# Minibinder variants against a Streptomyces DNA-binding protein

The target was a DNA-binding protein from Streptomyces.

Target sequence: MHDQRRSQLLRGVLDLCLLALIGERPRYGYEFVEALTESGLDLVSEGSIYPLLARMERGGLVDSYRAPSAAGGAPRKYYRLTDAGAAELAAGRATWGTFTVAVTRTLEGQGGAQNSDAGDTGARHDTAGDQ

Starting binder: MKKLSEEQVEEVFEQLIEMGIDVNKLEQELEVELEGEKYTGILENQSKEKGDKNEAVFFAETTNENGDILYIYVKAKLDKNGEVESMEVELYLD

Modelled complex:
């Protein structure tokens, strides 16, 4: 039940997450699943990333090459960003930044902002005085 | 992109069993029929290169003569001898 809600949200941003992972370094298929899991973005259908990678390659956002890993094992198909992919990643990050601010503002409402979250958010009233 | 049903998966699954996937190959040719259409492509090894060898992962982008794309994902569990014990298949149609 919670997996369905989370899966729906992730589906809307998964291609951006894949581009970001490729932007850190070239990766092959298994490494995407591993990285997403380590980040707490577990996939319900692990196979779903591969059609997205194929679409990004057809769209010119990434290209691929075969190479052994640094450990010298059997070669795998690695993905790397093209210039268009890097531009798309940069644009996607900017859009996500403004989008998440707007969503968070809507979810928290006006009256509760300074008490919305644990951790670092407890000082909102302190920062409002500076502006 | 549409994830296909269990019935559609079963049609392709049986053909993968008959083909006999070689878990040690990086690439192998693949031809499957789905709902009367032939799809061909290359099945690529996407498995973890190092570590636990109890599973293998493969992915294929296949096309039919009309240019339709069928994506095939296979996750195989391997026994202690490195032979396929079971497979999970996912299909996506673009």
């Amino acid at each position: 039940m919670h997996d369905q809600r989370r899966s729906q949200l992730l589906r809307g941003v998964l291609d951006l997450c894949l581009l970001a992972l490729i932007g850190e370094r070239p990766r092959y298929g298994y490494e995407f699943v591993e990285a997403l899991t380590e980040s707490g973005l577990d996939l319900v259908s692990e196979g779903s990333i591969y059609p997205l990678l194929a679409r990004m390659e057809r769209g010119g956002l990434v290209d691929s090459y075969r190479a052994p890993s640094a450990a010298g094992g059997a070669p795998r198909k690695y993905y790397r960003l093209t210039d268009a992919g890097a531009a798309e990643l940069a644009a996607g990050r900017a859009t996500w930044g403004t989008f998440t601010v707007a969503v968070t503002r809507t979810l928290e409402g006006q009256g509760g902002a300074q008490n919305s979250d644990a951790g670092d958010t407890g000082a909102r009233h302190d920062t409002a005085g500076d502006q | 992109m549409k994830k296909l049903s269990e019935e559609q998966v079963e049609e392709v699954f049986e053909q993968l069993i008959e083909m006999g996937i070689d878990v040690n190959k990086l690439e192998q040719e693949l031809e499957v029929e789905l709902e009367g259409e032939k799809y061909t492509g290359i099945l690529e090894n996407q498995s973890k290169e190092k570590g636990d060898k109890n599973e293998a992962v493969f992915f294929a982008e296949t096309t039919n003569e009309n240019g339709d794309i069928l994506y095939i994902y296979v996750k195989a569990k391997l026994d202690k001898n490195g032979e396929v014990e079971s497979m999970e298949v996912e299909l996506y149609l673009d």

Every structure and outcome here was computed, and none came from a binding measurement.

## The binder's strands and the residues facing them

The first design was p.Glu49Arg + p.Tyr73Leu. In strand 2, binder Glu49 hydrogen-bonded to target Ser69 and the backbone of the target's Gly73 and Ala74. In strand 4, binder Tyr73 hydrogen-bonded to target Glu46 and lay against Gly47 and Tyr50. The modelled interaction became much weaker than with the starting binder, which served as the reference. Arg49 traded those loop bonds for contacts with target Tyr28 and Tyr78, and Leu73 reached only Tyr50. Losing an acceptor suited to the loop's backbone probably hurt, though the smaller leucine may have contributed.

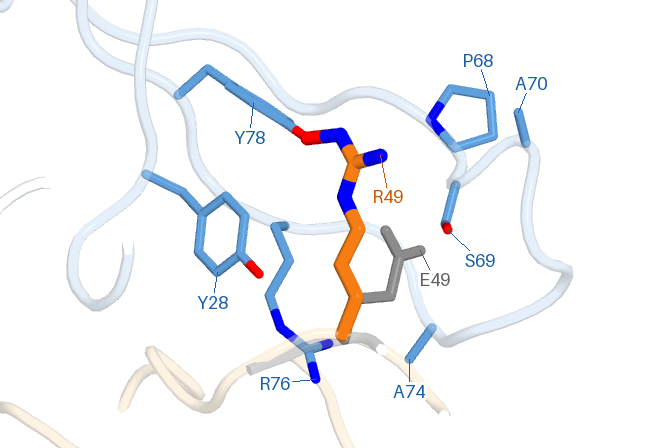
Binder p.Glu49Arg near target Tyr28, Ser69 and Tyr78, with the old side chain gray, the new one orange and target residues blue. Only one of the repeated predictions is pictured each time, with dashes for its possible hydrogen bonds; the description keeps to bonds found in a majority of the models.

Next came p.Gln46Gly + p.Tyr71Ala. Binder Gln46, in strand 2, touched target Tyr50 and bonded to the Gly29 backbone. Binder Tyr71, in strand 4, covered target Pro51 and Ala54 and hydrogen-bonded to Arg58. This pair weakened the modelled interaction. Gly46 hardly reached the target, and Ala71 kept only target Pro51, so either truncation could have cost useful packing.

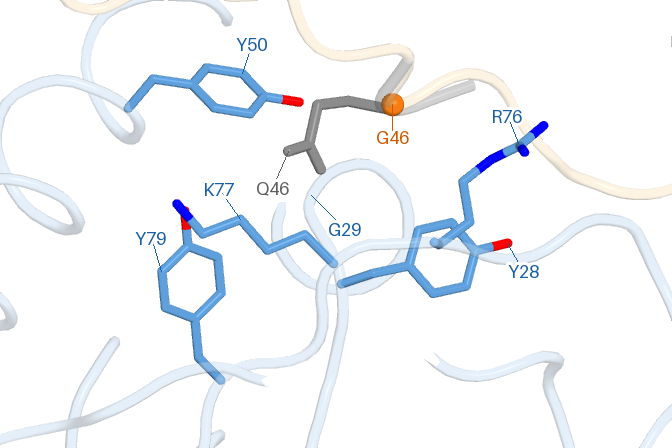
Binder p.Gln46Gly with target Gly29, Tyr50 and Lys77.

In p.Glu27Ile + p.Glu49Lys + p.Lys75Arg, the loop-binding glutamate changed along with two salt-bridging residues: binder Glu27 (strand 1) paired with target Arg66, and binder Lys75 (strand 4) with target Glu46. A much weaker modelled interaction resulted. Both bridges disappeared, and Lys49 rested on target Ser69 and Arg76 without hydrogen bonds. A positive charge beside that arginine was plausibly unfavorable, but its effect was not isolated.

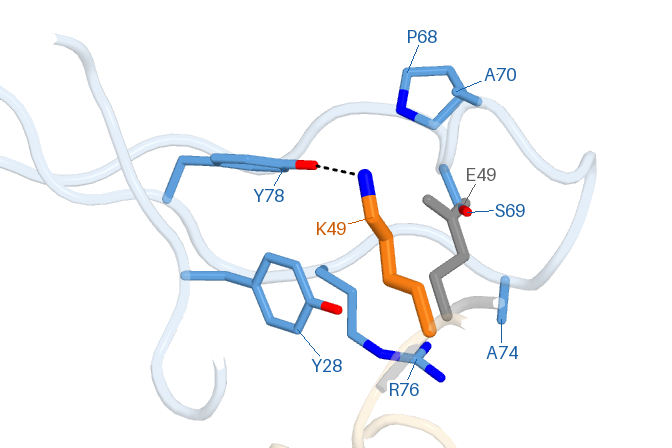
Binder p.Glu49Lys with target Ser69, Ala74 and Arg76.

The swaps p.Leu26Ser + p.Ser47Met + p.Tyr73Phe replaced a loop leucine touching target Pro75, a strand 2 serine whose backbone bonded to target Arg76, and the tyrosine bonded to target Glu46. The modelled interaction stayed about the same. Ser26 made little contact, Met47 kept the backbone bond, and Phe73 still covered target Glu46, Gly47 and Tyr50. The tyrosine's hydroxyl therefore looked dispensable.

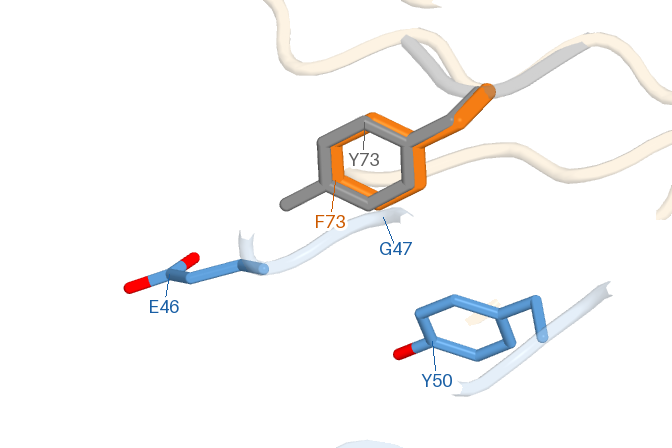
Binder p.Tyr73Phe with target Glu46, Gly47 and Tyr50.

On its own, p.Glu44Arg changed a strand 2 residue that formed salt bridges with target Arg66 and Lys77. The modelled interaction got weaker. Arg44 sat close to target Arg66, suggesting that repulsion had replaced attraction.

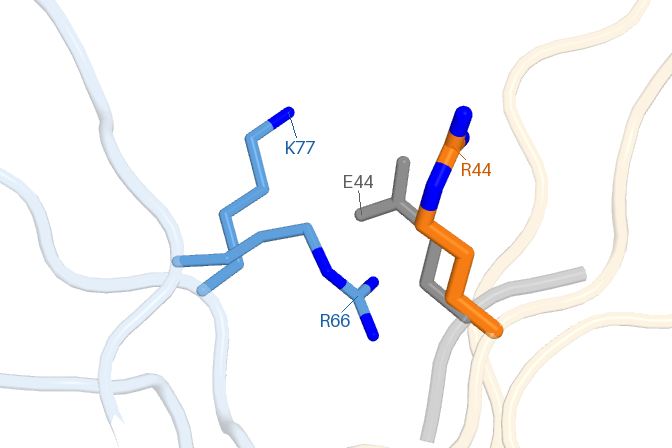
Binder p.Glu44Arg with target Arg66 and Lys77.

Another design combined p.Val57Ile + p.Glu90Tyr. Binder Val57, in strand 3, grazed target Tyr50, while binder Glu90, in strand 5, touched target Ser45 and bonded to the Gly47 backbone. Little changed in the strength of the modelled interaction. Ile57 remained peripheral, and Tyr90 found no lasting partner. Several hydrogen bonds were lost, perhaps offset by new contacts such as a bond from binder Tyr92 to target Ser45.

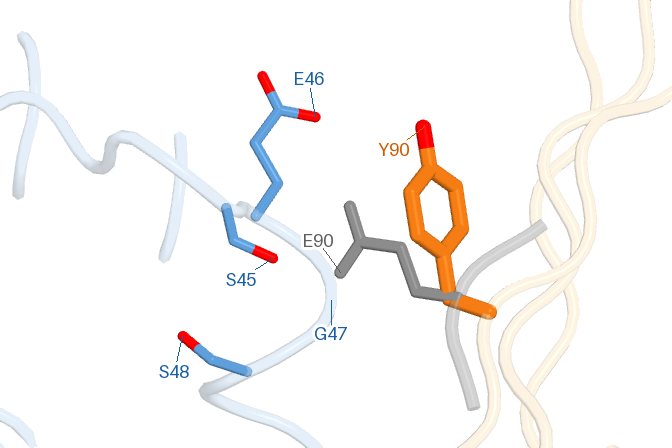
Binder p.Glu90Tyr with target Ser45, Gly47 and Ser48.

With p.Ile69Gln, a strand 4 residue that only brushed target Arg58 became polar. The modelled interaction held roughly steady. Gln69 did hydrogen-bond to that arginine, but such bonds compete with water and may bring little net gain.

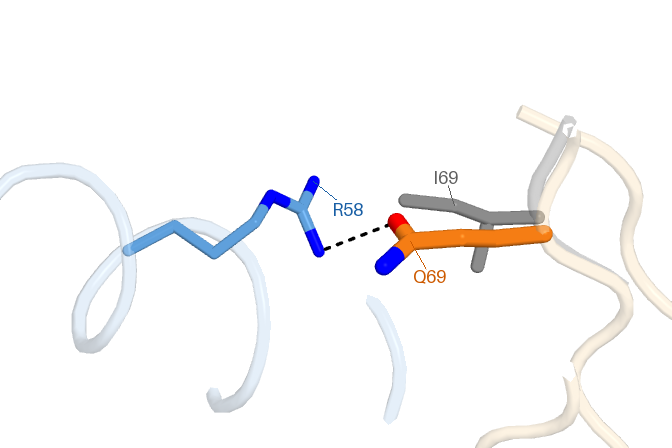
Binder p.Ile69Gln with target Arg58.

## The binder's N-terminus and loops

At the N-terminus, p.Met1Leu replaced a methionine lying against target Pro51 and Arg55. The modelled interaction got stronger, and this design became the reference. Leu1 touched target Pro51, while elsewhere binder Glu27 gained packing against target Arg66 and binder Lys50 bonded to the backbone of target Ala71. The less flexible leucine may have settled more readily on the proline, although the contacts offered no clear explanation.

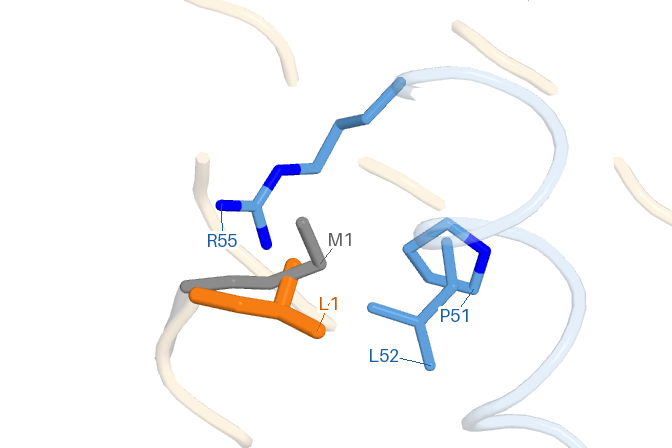
Binder p.Met1Leu with target Pro51, Leu52 and Arg55.

With Leu1 carried forward, p.Leu26Arg + p.Lys75Arg altered the binder's contact with target Pro75 and its salt bridge to target Glu46. The result was a weaker modelled interaction. Arg75 preserved the bridge this time, whereas Arg26 lay against target Arg66. That meeting of like charges was the likelier cause, though neither swap was tested alone.

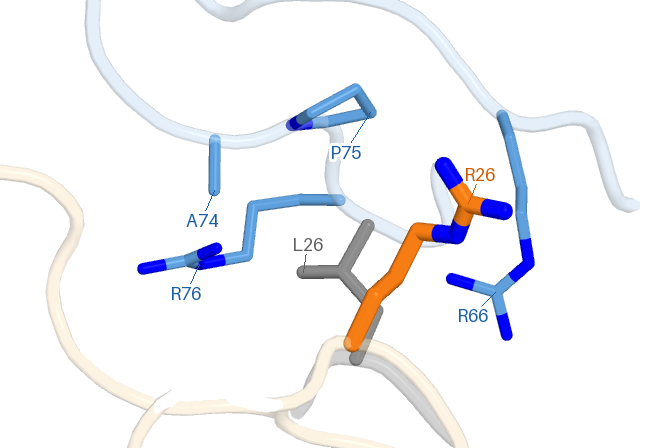
Binder p.Leu26Arg with target Arg66 and Pro75.

The loop swap p.Val84Ile involved a residue with no persistent target contact. It left the modelled interaction essentially unchanged. Ile84 also stayed clear of the target, so its extra carbon presumably had nothing to act on there.

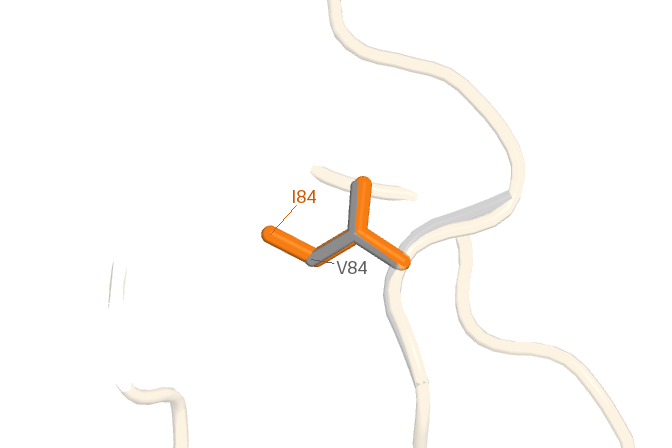
Binder p.Val84Ile, with no target residue near enough to draw.

Back near the N-terminus, p.Lys3Met replaced a lysine hydrogen-bonded to target Ser45. The modelled interaction was about as strong as before. Met3 only skimmed the serine, and the bridge from binder Glu44 to target Arg66 also dropped out, implying that neither link was essential.

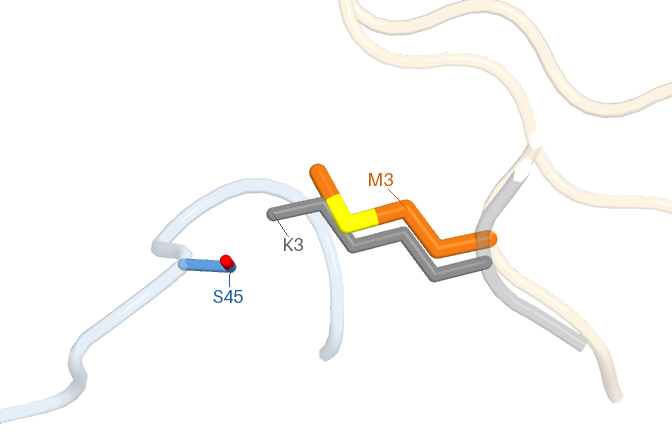
Binder p.Lys3Met with target Ser45.

## Strand 2 and its neighbors

The design p.Glu44Gln + p.Lys50Trp changed the partner of target Arg66 and Lys77, together with the loop lysine bonded to target Ala71. Here the modelled interaction weakened. The binder shifted on the target: Gln44 had no salt bridges, and Trp50 lay against target Gly29, Glu46, Ile49 and Leu53. The bulky ring may have favored a different placement at the expense of existing contacts, but the two effects could not be separated.

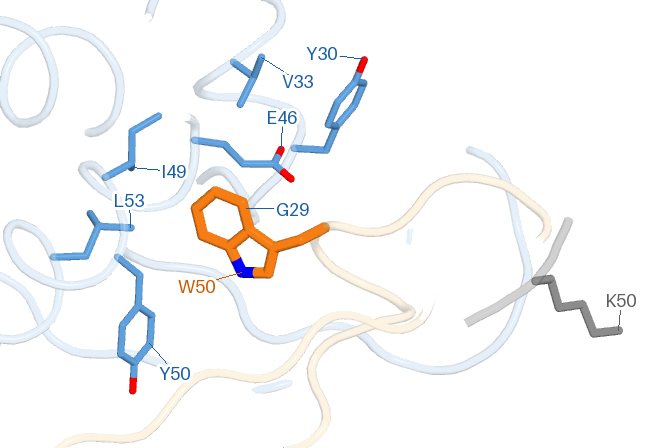
Binder p.Lys50Trp with target Gly29, Glu46, Ile49 and Leu53, the old binder overlaid on the new pose.

Two acids changed in p.Glu44Leu + p.Glu61Asp. Binder Glu44 bridged to target Arg66 and Lys77, and binder Glu61, in strand 3, to target Arg58. The modelled interaction came out about level with the reference. Neither Leu44 nor the shorter Asp61 kept those bridges. The earlier cost of Arg44 thus seemed to come more from adding a positive charge than from removing a negative one.

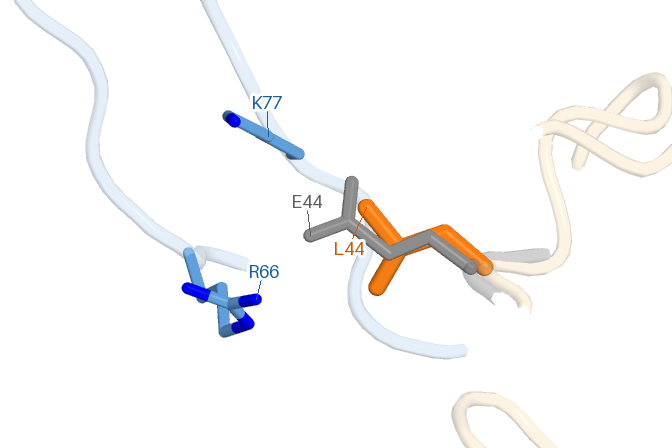
Binder p.Glu44Leu with target Arg66 and Lys77.

Then came p.Lys48Tyr + p.Lys50Val + p.Phe59Leu. Binder Lys48, in strand 2, touched target Tyr30; binder Lys50 bonded to target Ala71; and binder Phe59, in strand 3, covered target Tyr50 and Pro51. Together they strengthened the modelled interaction, and all three entered the reference. Tyr48 lay against target Gly73 and Ala74, Val50 made little contact, and Leu59 kept the phenylalanine's partners. Binder Asn45 gained a backbone bond to target Arg66, while binder Gln46 paired backbones with target Lys77 and bonded to Tyr79. Better pairing of strand 2 with the target's strands was a plausible reason.

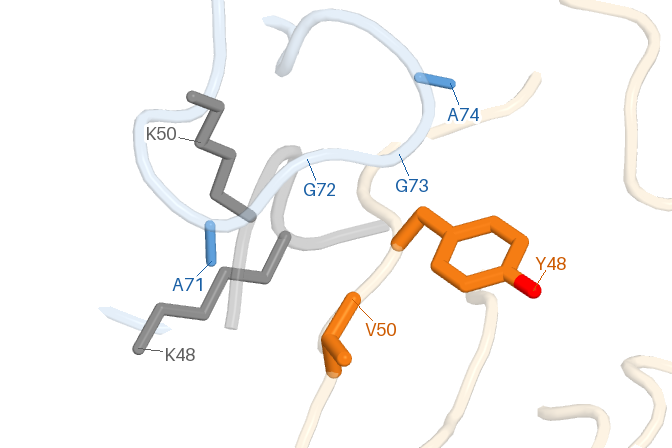
Binder p.Lys48Tyr + p.Lys50Val with target Ala71 through Ala74, the old binder overlaid on the new pose.

## Around the target helix at Tyr50 and Pro51

In p.Leu59Tyr + p.Tyr71Val + p.Tyr73Asp, all the old residues faced this helix. Binder Leu59 touched target Tyr50 and Pro51, binder Tyr71 met target Pro51, Ala54, Arg55 and Arg58, and binder Tyr73 covered target Gly47 and Tyr50. The modelled interaction became far weaker. The binder could not be placed reliably, so its new contacts were unknown. Removing two rings and putting an acid near target Glu46 were possible causes.

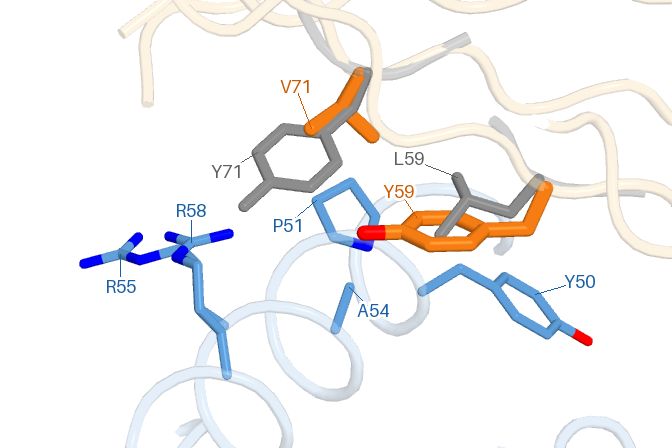
Binder p.Leu59Tyr + p.Tyr71Val with target Tyr50, Pro51 and Arg58, the variant overlaid on the earlier pose.

The combination p.Gln46Ile + p.Lys53Leu + p.Glu90Trp replaced the glutamine engaging target Tyr50, Lys77 and Tyr79, a loop lysine bonded to target Tyr30, and a glutamate then only lightly touching the target near Ser45. These swaps greatly weakened the modelled interaction. Ile46 retained only target Tyr50, Leu53 had no stable contact, and Trp90 stayed marginal. Since position 90 had already tolerated a ring, the bonds lost at 46 and 53 were the likelier explanation.

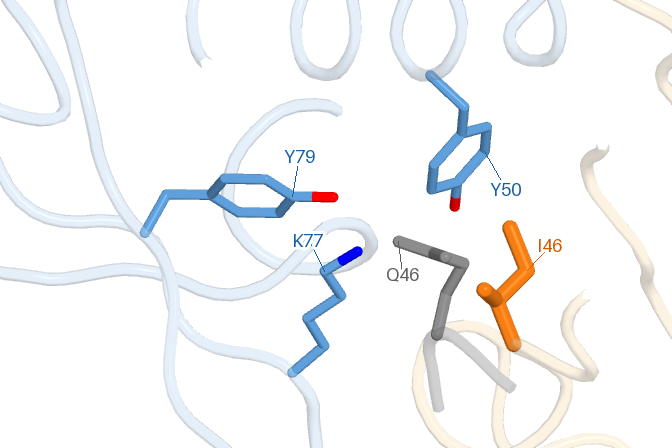
Binder p.Gln46Ile with target Tyr50, Lys77 and Tyr79.

For p.Leu1Tyr + p.Tyr73Phe, the outgoing leucine touched target Pro51, Leu52 and Arg55, and the outgoing tyrosine touched target Gly47 and Tyr50. No appreciable change in the modelled interaction followed. Tyr1 covered target Pro51 and Leu52 and bonded to the Ser48 backbone, while Phe73 kept the ring contacts. Both appeared to be adequate substitutes, but neither was carried forward.

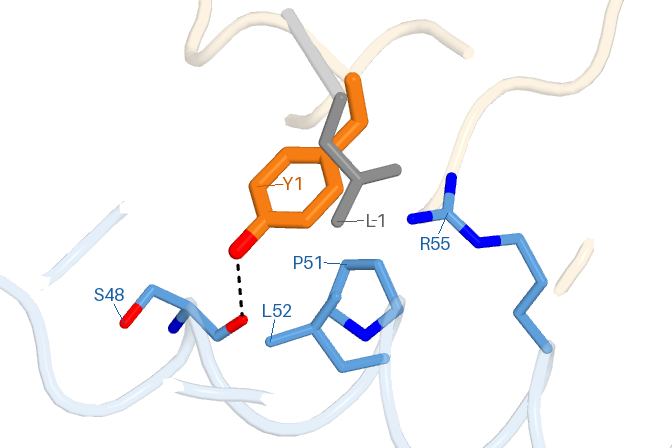
Binder p.Leu1Tyr with target Ser48, Pro51 and Leu52.

The design p.Val50Lys + p.Leu59Phe restored two starting residues. Binder Val50 had grazed target Ala71 and Gly72, and binder Leu59 had rested on target Tyr50 and Pro51. The modelled interaction grew stronger, making this the reference. Lys50 touched target Gly73, and Phe59 extended the packing to target Ala54. The broader ring probably covered the helix better, although the lysine may have shared the credit.

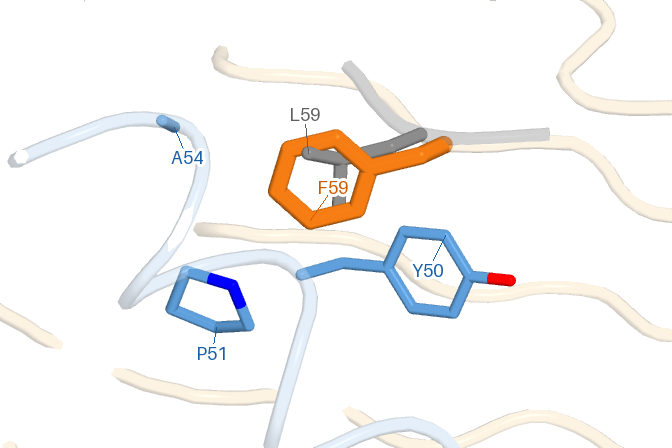
Binder p.Leu59Phe with target Tyr50, Pro51 and Ala54.

## The interface as a whole

That design was the best overall, with a confidently predicted interface and a much stronger modelled interaction than the start.

Final binder: LKKLSEEQVEEVFEQLIEMGIDVNKLEQELEVELEGEKYTGILENQSYEKGDKNEAVFFAETTNENGDILYIYVKAKLDKNGEVESMEVELYLD

Its net changes were p.Met1Leu + p.Lys48Tyr. Only Tyr48 distinguished it from the earlier Leu1 reference, so that swap had a predicted benefit of its own.

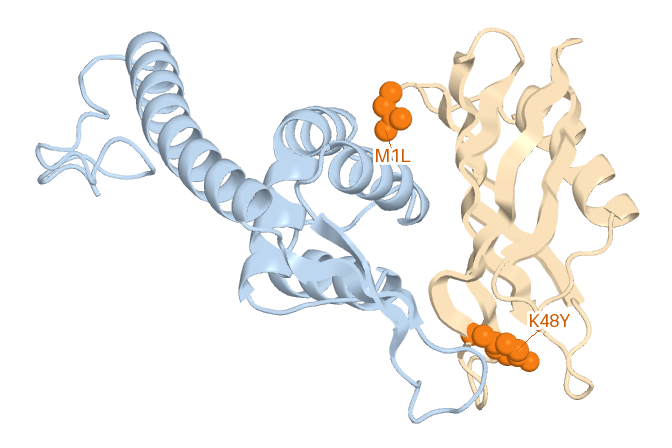
The final complex, with the target pale blue, the binder pale orange and side chains that differ from the start as orange spheres.

The predictions favored a largely aromatic surface over the target's Gly47, Tyr50, Pro51 and Ala54. Binder Phe59, Tyr71 and either tyrosine or phenylalanine at 73 supplied it, alongside Tyr92, which was never varied. Leucine or tyrosine at binder position 1 also suited target Pro51.

Along binder strand 2, they favored Gln46 for hydrogen bonds to target Lys77 and Tyr79, a tyrosine at 48 against target Ala74, and an acidic Glu49 for target Ser69 and Arg76. Binder positions 3, 61, 69, 84 and 90 were more forgiving.

The predictions argued against positive charge at binder position 44, and probably at 26 and 49, all near target arginines. On the less certain evidence of combined swaps, they also disfavored tryptophan at 50, replacing Gln46, and removing the rings at 71 and 73.